Side-chain changes in an antibody Fv against a TfoX domain

Exposed methionines and aromatic rings lay among lysines, arginines and glutamates at this site on a TfoX N-terminal domain-containing protein from Bacteroidota. The chemical problem was to cover nonpolar surface while leaving the neighboring charges either paired or in water.

Target sequence: MAYDEELAQRIREYLVEFPELDIVEKKMFRGLTFLVNEKMCIGASGNELMIRFAPLLHEKLCEQNGFRPMIAEGKEYKGYGYINPDYIKTNKQLTNWLDIALQFNKEITSQKKR

Starting Fv: VH: QVQLQQSGPRLVRPSQTLSLTCAISGDSDSSKDEDWSWIRQSPSRGLEWLGRTYGGESGDNDYAVSVKSRITVNPDTSRNQFTLQLNSVTPEDTALYYCARSIPGIPWKTIWGQGTLVTVSS VL: QSALTQPASVSGSPGQSITISCTGTSSDFRKLGLVSWYQQHPDKAPKVLLYEVDIRPSGVSSRFSGSKSGNTASLTISGLQAEDQADYHCSSYIDSDIEVFGGGTKLTVL

Predicted structure:
């Protein structure tokens, strides 16, 4: 299985609290992607949580335990990162990370109207 | 540093099977979670995605509708490689064939093989 | 058939800005921000230039920018340079995991 179904269910249970969001799940890239208002927002990849976040937070989040930036071929993709499952065991730990992703999603969705 | 090296014949006769191999080399983890695609390019059709494997059984693969009845992509994660088989080729299958990789959770191709020009003619 | 339509060619002079369009017809293209752009120089494999409409990987010049409105995504190259002469391809997804590419655009500088 390419992603942790229990993690996916925990994410779903939190997102129910935001009925105003247009949420679409897509099985993509050997993981599960949560598109929120048509933008990639949150993912489950293997046993890790993937989040999209404001790029200006990149250096700050890299200092957090359990966080690693998305790196491909030696390039950091600022605004994307993974959280180790050991640092999302509690719902409070998980939702703290999810809130970071949802806040950025709100920012980029609001700017769409400009 | 990861590189993709392609191998296979450059001339295939009509009605035969085109077979290409893509080998992963360099300092790579042999992770089975990565996505591997075959893409071809011709002057008349441009870039055309053919299919993708996830390193699992072939039933987990995705294939383009245009070739779905003729294509198989066979992963071999133990040898860090995967293959393309395209059956019953015609001259319309003449193209430059690429293999390419994506990392889990990202929707774009991060590295590409060098390309293999395959000509289908008698 | 290609689900993404690009102009066959565009041209510009050094220092100008140019825009290459990518128009799709599927509901997935209209709804998803999963458009990528690839630059391809002669005899080279494509290289990712933008992903998710407007995000540049590390090492890609800020002269390249992207946008999307409705059915059309756009790649804009500002301050055009000779080395920008290349083929440019858009890509996206339709339905679940079916990838599609545009027909490609040849950019000629000068």
């Amino acid at each position: 299985m390419a992603y942790d179904e229990e993690l996916a269910q925990r994410i779903r249970e939190y997102l129910v609290e935001f009925p105003e969001l247009d949420i679409v799940e897509k099985k993509m890239f050997r993981g599960l992607t949560f598109l929120v208002n048509e933008k990639m927002c949150i993912g489950a990849s293997g046993n890790e949580l993937m989040i999209r976040f404001a790029p200006l937070l990149h250096e700050k989040l890299c200092e957090q335990n359990g966080f690693r930036p998305m790196i491909a071929e030696g390039k950091e993709y600022k605004g994307y990162g993974y959280i180790n499952p050991d640092y999302i065991k509690t719902n409070k730990q998980l939702t703290n990370w999810l809130d970071i992703a949802l806040q950025f999603n709100k920012e980029i969705t609001s700017q769409k109207k400009r | 540093q990861v590189q993709l090296q392609q191998s296979g014949p450059r001339l295939v006769r009509p009605s035969q099977t085109l077979s290409l191999t893509c080998a992963i080399s360099g300092d790579s983890d042999s992770s089975k979670d990565e996505d591997w695609s075959w893409i071809r390019q011709s002057p008349s059709r441009g870039l055309e995605w053919l299919g993708r494997t996830y390193g699992g059984e072939s039933g987990d693969n995705d294939y383009a509708v245009s070739v779905k009845s003729r294509i198989t992509v066979n992963p071999d994660t133990s040898r860090n490689q995967f293959t393309l088989q395209l059956n019953s080729v015609t001259p319309e299958d003449t193209a430059l064939y690429y293999c390419a990789r994506s990392i889990p959770g990202i929707p774009w191709k991060t590295i590409w093989g060098q390309g293999t020009l395959v000509t289908v003619s008698s | 058939q290609s689900a993404l339509t690009q102009p066959a060619s565009v041209s510009g002079s050094p220092g100008q800005s140019i825009t290459i369009s990518c128009t799709g017809t599927s509901s997935d293209f209209r709804k998803l921000g999963l458009v990528s752009w690839y630059q391809q120089h002669p005899d080279k494999a494509p290289k990712v230039l933008l992903y998710e409409v407007d995000i540049r990987p590390s090492g890609v010049s800020s002269r390249f920018s992207g946008s999307k409105s409705g059915n059309t995504a756009s790649l804009t190259i500002s301050g055009l340079q000779a080395e920008d002469q290349a083929d440019y391809h858009c890509s996206s997804y339709i339905d679940s995991d079916i990838e599609v590419f545009g027909g490609g655009t040849k950019l000629t500088v000068l």

Every structure and binding effect described here was computed, not measured. Numbering is sequential along each chain shown. Binder residues carry HC (heavy chain) or LC (light chain), and residues without either label belong to the target.

1. The first change, LC E52I, replaced a CDR-L2 glutamate that formed a salt bridge with Arg52, rested against Met40 and hydrogen-bonded to its backbone. Predicted binding deteriorated sharply versus the starting design, which was retained. The variant could not be placed reliably on the target. Isoleucine can supply neither polar interaction, so their loss was the likely cause.

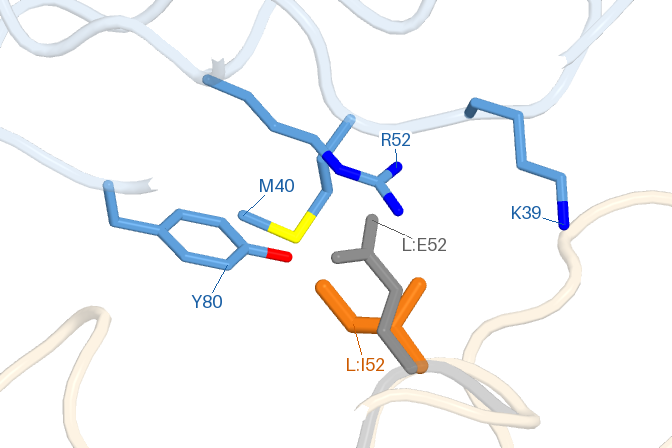
LC E52I overlaid on the earlier pose near Lys39, Met40 and Arg52, with the old side chain gray, the new one orange and target residues blue. Dashes in these pictures mark polar contacts in a single prediction; the text goes by what most predictions agree on, which may be fewer bonds.

2. LC L32K altered a CDR-L1 leucine that only grazed Lys26, Leu35 and Glu38. The substitution was predicted to reduce affinity greatly and was dropped. No dependable binding geometry emerged. Such faint contacts explained little, although lysine may have been repelled by Lys26, or leucine may have supported the loop's shape.

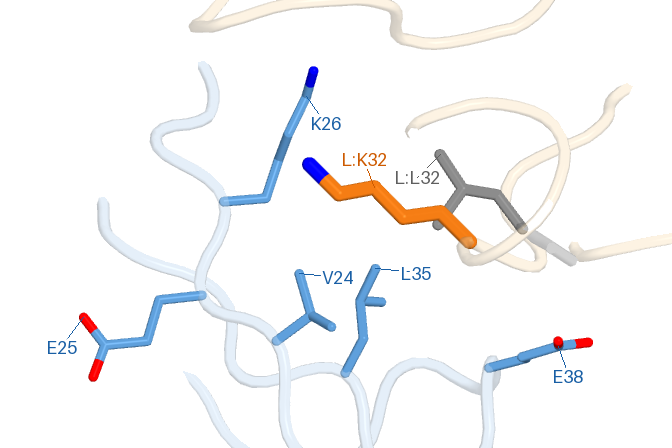
LC L32K beside target Lys26, Leu35 and Glu38.

3. LC G33K added a side chain to the next residue, whose backbone hydrogen-bonded to the backbone of Glu38. Computed affinity went down, and the starting design stayed in place. The model gave no clear arrangement for the complex. A long, positive side chain may have fitted poorly so near Lys26.

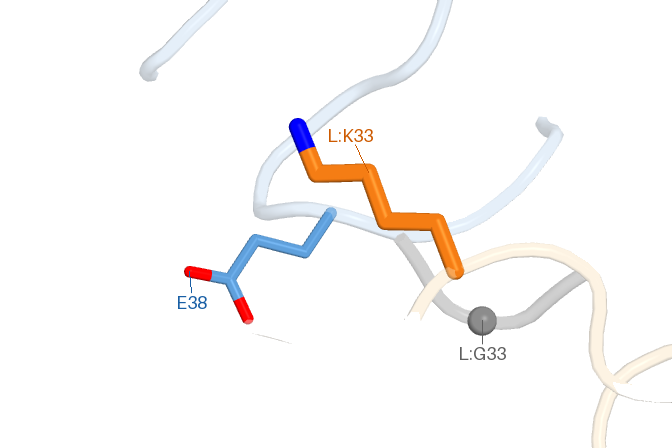
LC G33K overlaid on the earlier pose beside target Glu38.

4. LC S96D put an acid in CDR-L3, where serine lightly brushed Lys26 and Lys27. Predicted binding improved, making this the best design so far. The aspartate touched both lysines just as lightly, so the benefit probably came from charge attraction, which acts without close contact.

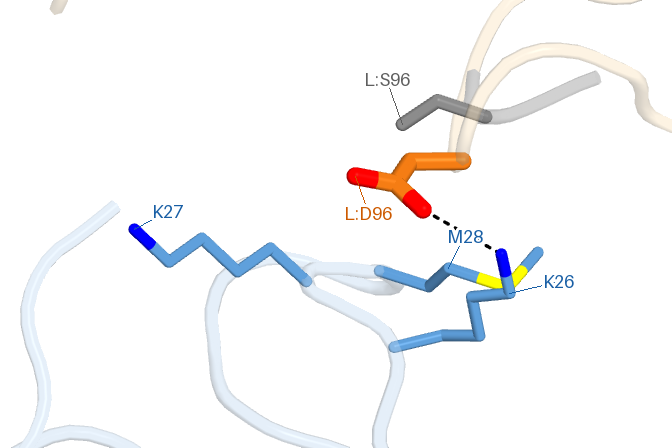
LC S96D with target Lys26, Lys27 and Met28.

5. LC G33S changed the glycine that shared a backbone hydrogen bond with Glu38. The substitution greatly enhanced modelled affinity and was carried forward with LC S96D. In place of that bond, serine hydrogen-bonded to Lys26. The backbones of LC Tyr93 and LC Ile94 also bonded to Lys26, and LC Asp96 to the Lys27 backbone, while LC Leu34 lost contact with Met40. A small polar group apparently helped organize a network around Lys26 in a way that lysine could not.

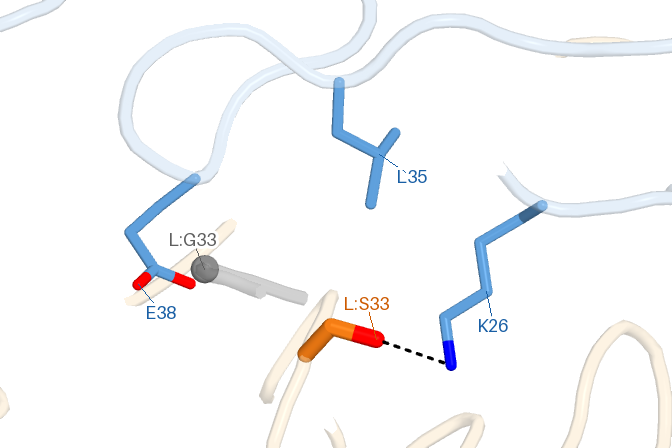
LC G33S near target Lys26, Leu35 and Glu38, with the earlier binder overlaid on the new pose.

6. HC I106V shortened a CDR-H3 isoleucine that lay against Tyr77 and Tyr80. Predicted binding held steady versus the best design so far, and isoleucine was kept. Valine reached only Tyr80, but HC Pro104 gained contact with Ala72, perhaps offsetting the loss.

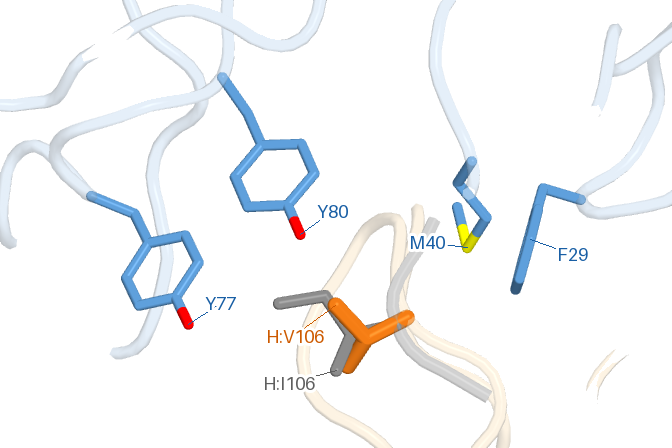
HC I106V among target Phe29, Met40, Tyr77 and Tyr80.

7. LC D96F replaced the aspartate that now leaned on Lys27 and hydrogen-bonded to its backbone. The substitution strongly reduced predicted affinity and was discarded. Phenylalanine still touched Lys27 but made no hydrogen bond. The binder shifted, losing the bond from LC Ile94 to Lys26, while HC Ser31 and LC Asp97 gained bonds to the backbones of Ile71 and Phe29, respectively. These apparently could not make up for removing an acid beside two lysines.

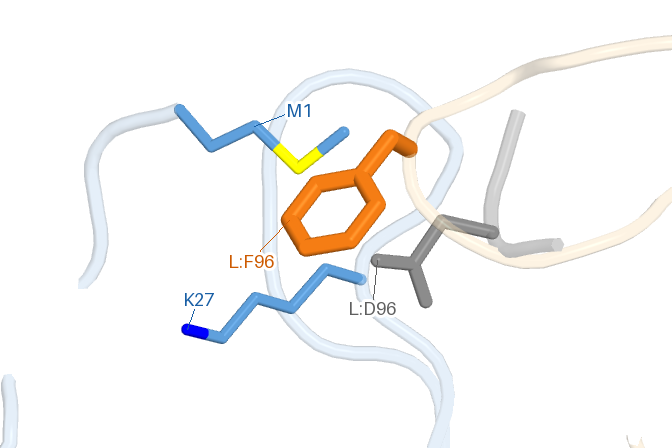
LC D96F near target Met1 and Lys27, with the earlier binder overlaid on the new pose.

8. LC D96E lengthened the same Lys27-bound aspartate by one carbon. Computed affinity was flat, so aspartate stayed. Glutamate rested against Lys27 without the backbone bond. Taken with serine and phenylalanine, this suggested that negative charge mattered more here than that particular bond.

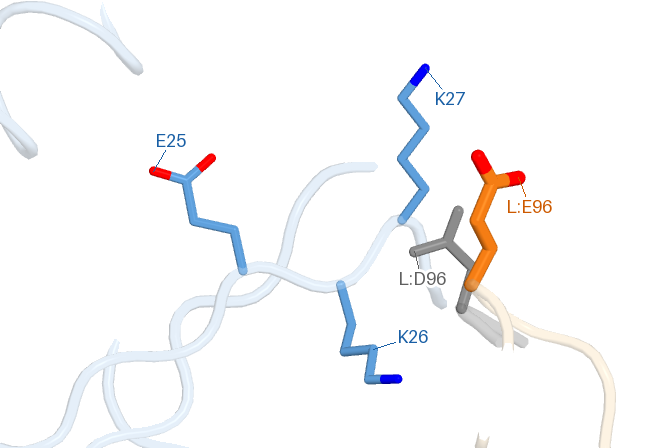
LC D96E alongside target Glu25, Lys26 and Lys27.

9. LC D54Y exchanged a CDR-L2 aspartate that formed a salt bridge with Lys39. Predicted binding deteriorated markedly versus the best design so far, and the change was dropped. Tyrosine hydrogen-bonded to Lys39 and lay against both it and Lys112. The added contact was probably a poor trade for charge pairing in this positive patch.

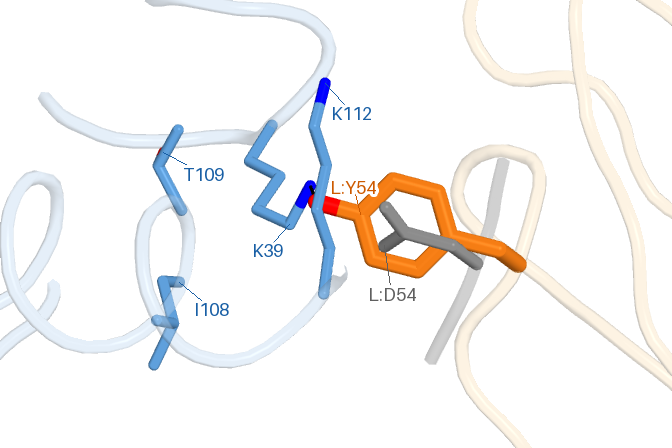
LC D54Y with target Lys39, Ile108, Thr109 and Lys112.

10. LC L34K replaced a CDR-L1 leucine nestled against Met28 and Leu35. The substitution was predicted to reduce affinity severely, and leucine remained. No trustworthy pose was obtained. A likely reason was the cost of drawing a charged group out of water into a nonpolar patch.

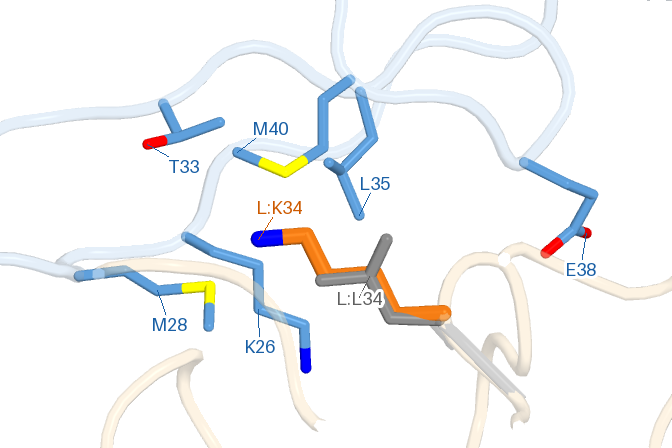
LC L34K overlaid on the earlier pose near target Lys26, Met28, Leu35 and Met40.

11. HC P107Y introduced an aromatic ring where a CDR-H3 proline contacted Met40. Modelled affinity stayed level, and the change was not adopted. Tyrosine touched Met28, Phe29 and Met40 and hydrogen-bonded to Thr33. Those gains may have been balanced by losing the rigidity that proline gives a loop.

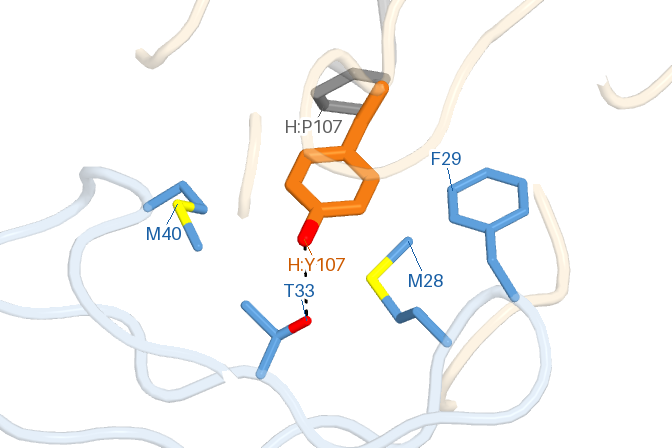
HC P107Y among target Met28, Phe29, Thr33 and Met40.

12. HC W108E replaced a CDR-H3 tryptophan that had only marginal contact with Tyr80. Predicted binding improved over the best design so far, and the change was carried forward. Glutamate hydrogen-bonded to Tyr77, and the binder shifted. HC Ser31 met Ile71 and bonded to its backbone, and HC Lys32 bonded to Ser45. Meanwhile, HC Ile103 left Ala72 and Tyr77, and LC Ser33 lost its bond to Lys26. The gain could have reflected the Tyr77 bond, the broader repositioning, or both.

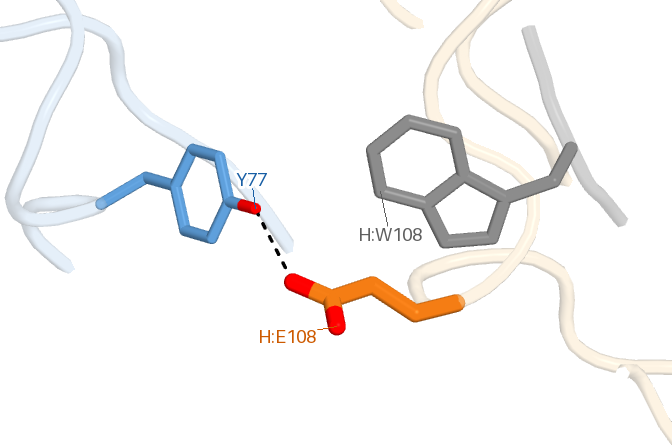
HC W108E beside target Tyr77, with the earlier binder overlaid on the new pose.

13. HC P104I changed a CDR-H3 proline that scarcely reached Met28 and Phe29. The substitution was neutral for predicted affinity and was not kept. Isoleucine settled against Phe29, HC Ile103 regained Ala72, and the backbones of HC Gly105 and LC Ile94 bonded to Tyr80 and Lys26, respectively. However, HC Ser31 lost its packing against Ile71, and HC Lys32 lost Ser45 and Tyr82, so gains and losses plausibly cancelled.

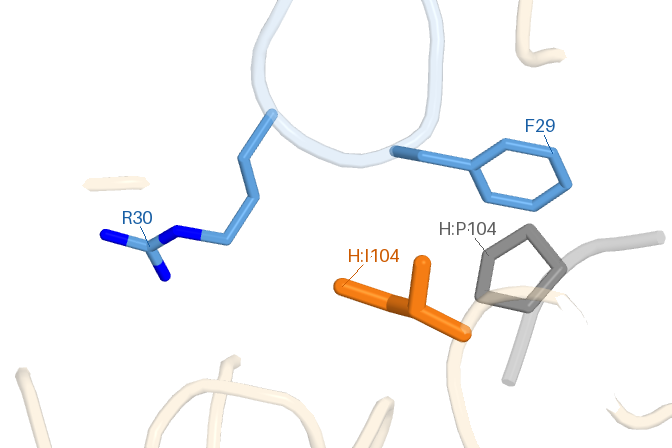
HC P104I near target Phe29 and Arg30, with the earlier binder overlaid on the new pose.

14. HC D33W replaced a CDR-H1 aspartate that touched Met70 and hydrogen-bonded to Tyr82. Computed affinity was about the same, and aspartate stayed. Tryptophan merely skimmed Arg30, Ser45 and Ile71. HC Ser31 no longer lay against Ile71, and HC Lys32 lost its Ser45 bond. Compensation may have come from HC Pro104 meeting Phe29, the HC Gly105 backbone bonding to Tyr80, and HC Lys32 escaping the like charge of Arg68.

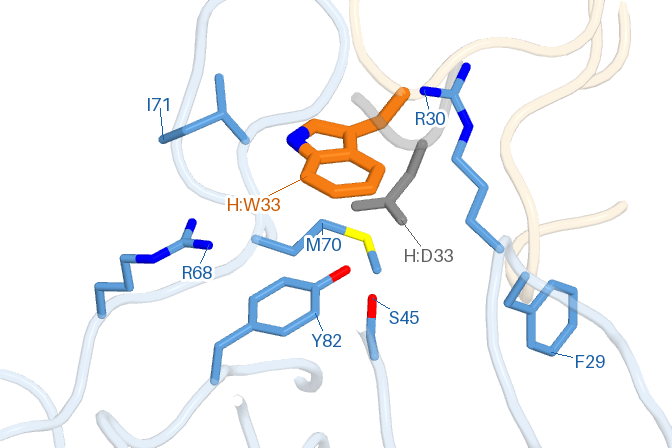
HC D33W amid target Arg30, Ser45, Met70, Ile71 and Tyr82.

15. HC S58E altered a CDR-H2 serine with no consistent target contact. Predicted binding held steady versus the best design so far, which was retained. Glutamate found no partner either, presumably because the position lay outside the interface.

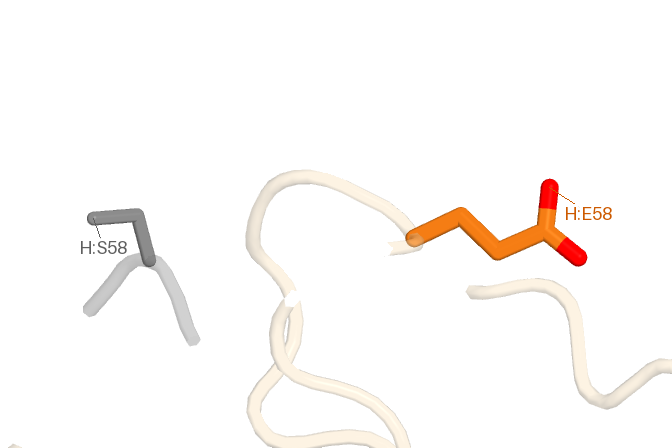
HC S58E, with the earlier binder overlaid on the new pose and no target residue close enough to draw.

The best design overall was design 12, which combined LC S96D, LC G33S and HC W108E. It had a confidently modelled interface and was predicted to bind far better than the start.

Final Fv: VH: QVQLQQSGPRLVRPSQTLSLTCAISGDSDSSKDEDWSWIRQSPSRGLEWLGRTYGGESGDNDYAVSVKSRITVNPDTSRNQFTLQLNSVTPEDTALYYCARSIPGIPEKTIWGQGTLVTVSS VL: QSALTQPASVSGSPGQSITISCTGTSSDFRKLSLVSWYQQHPDKAPKVLLYEVDIRPSGVSSRFSGSKSGNTASLTISGLQAEDQADYHCSSYIDDDIEVFGGGTKLTVL

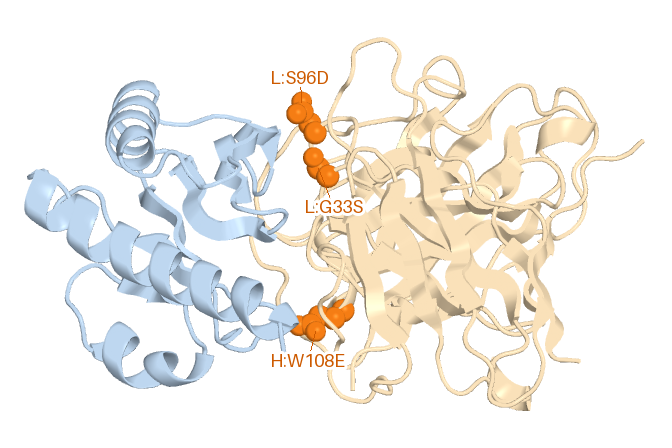
The whole final complex, with the target pale blue, the binder pale orange and side chains that differ from the start as orange spheres.

For this target, the predictions favored acids facing its basic residues: LC Glu52 at Arg52, LC Asp54 between Lys39 and Lys112, and aspartate or glutamate at LC position 96 beside Lys26 and Lys27. In CDR-L1, they favored a small polar serine at LC position 33, nonpolar LC Leu34 against Met28 and Leu35, and retention of LC Leu32. On the heavy chain, they preferred glutamate to tryptophan at HC position 108, near Tyr77. HC Ile106 covered Phe29, Tyr77 and Tyr80 in the final model, though valine had been tolerated earlier.

The changes to avoid, by these predictions, were lysine at LC positions 32 to 34 and nonpolar or aromatic replacements for the three light-chain acids. Larger side chains at HC positions 33, 104 and 107 brought no expected gain, even where they added contacts.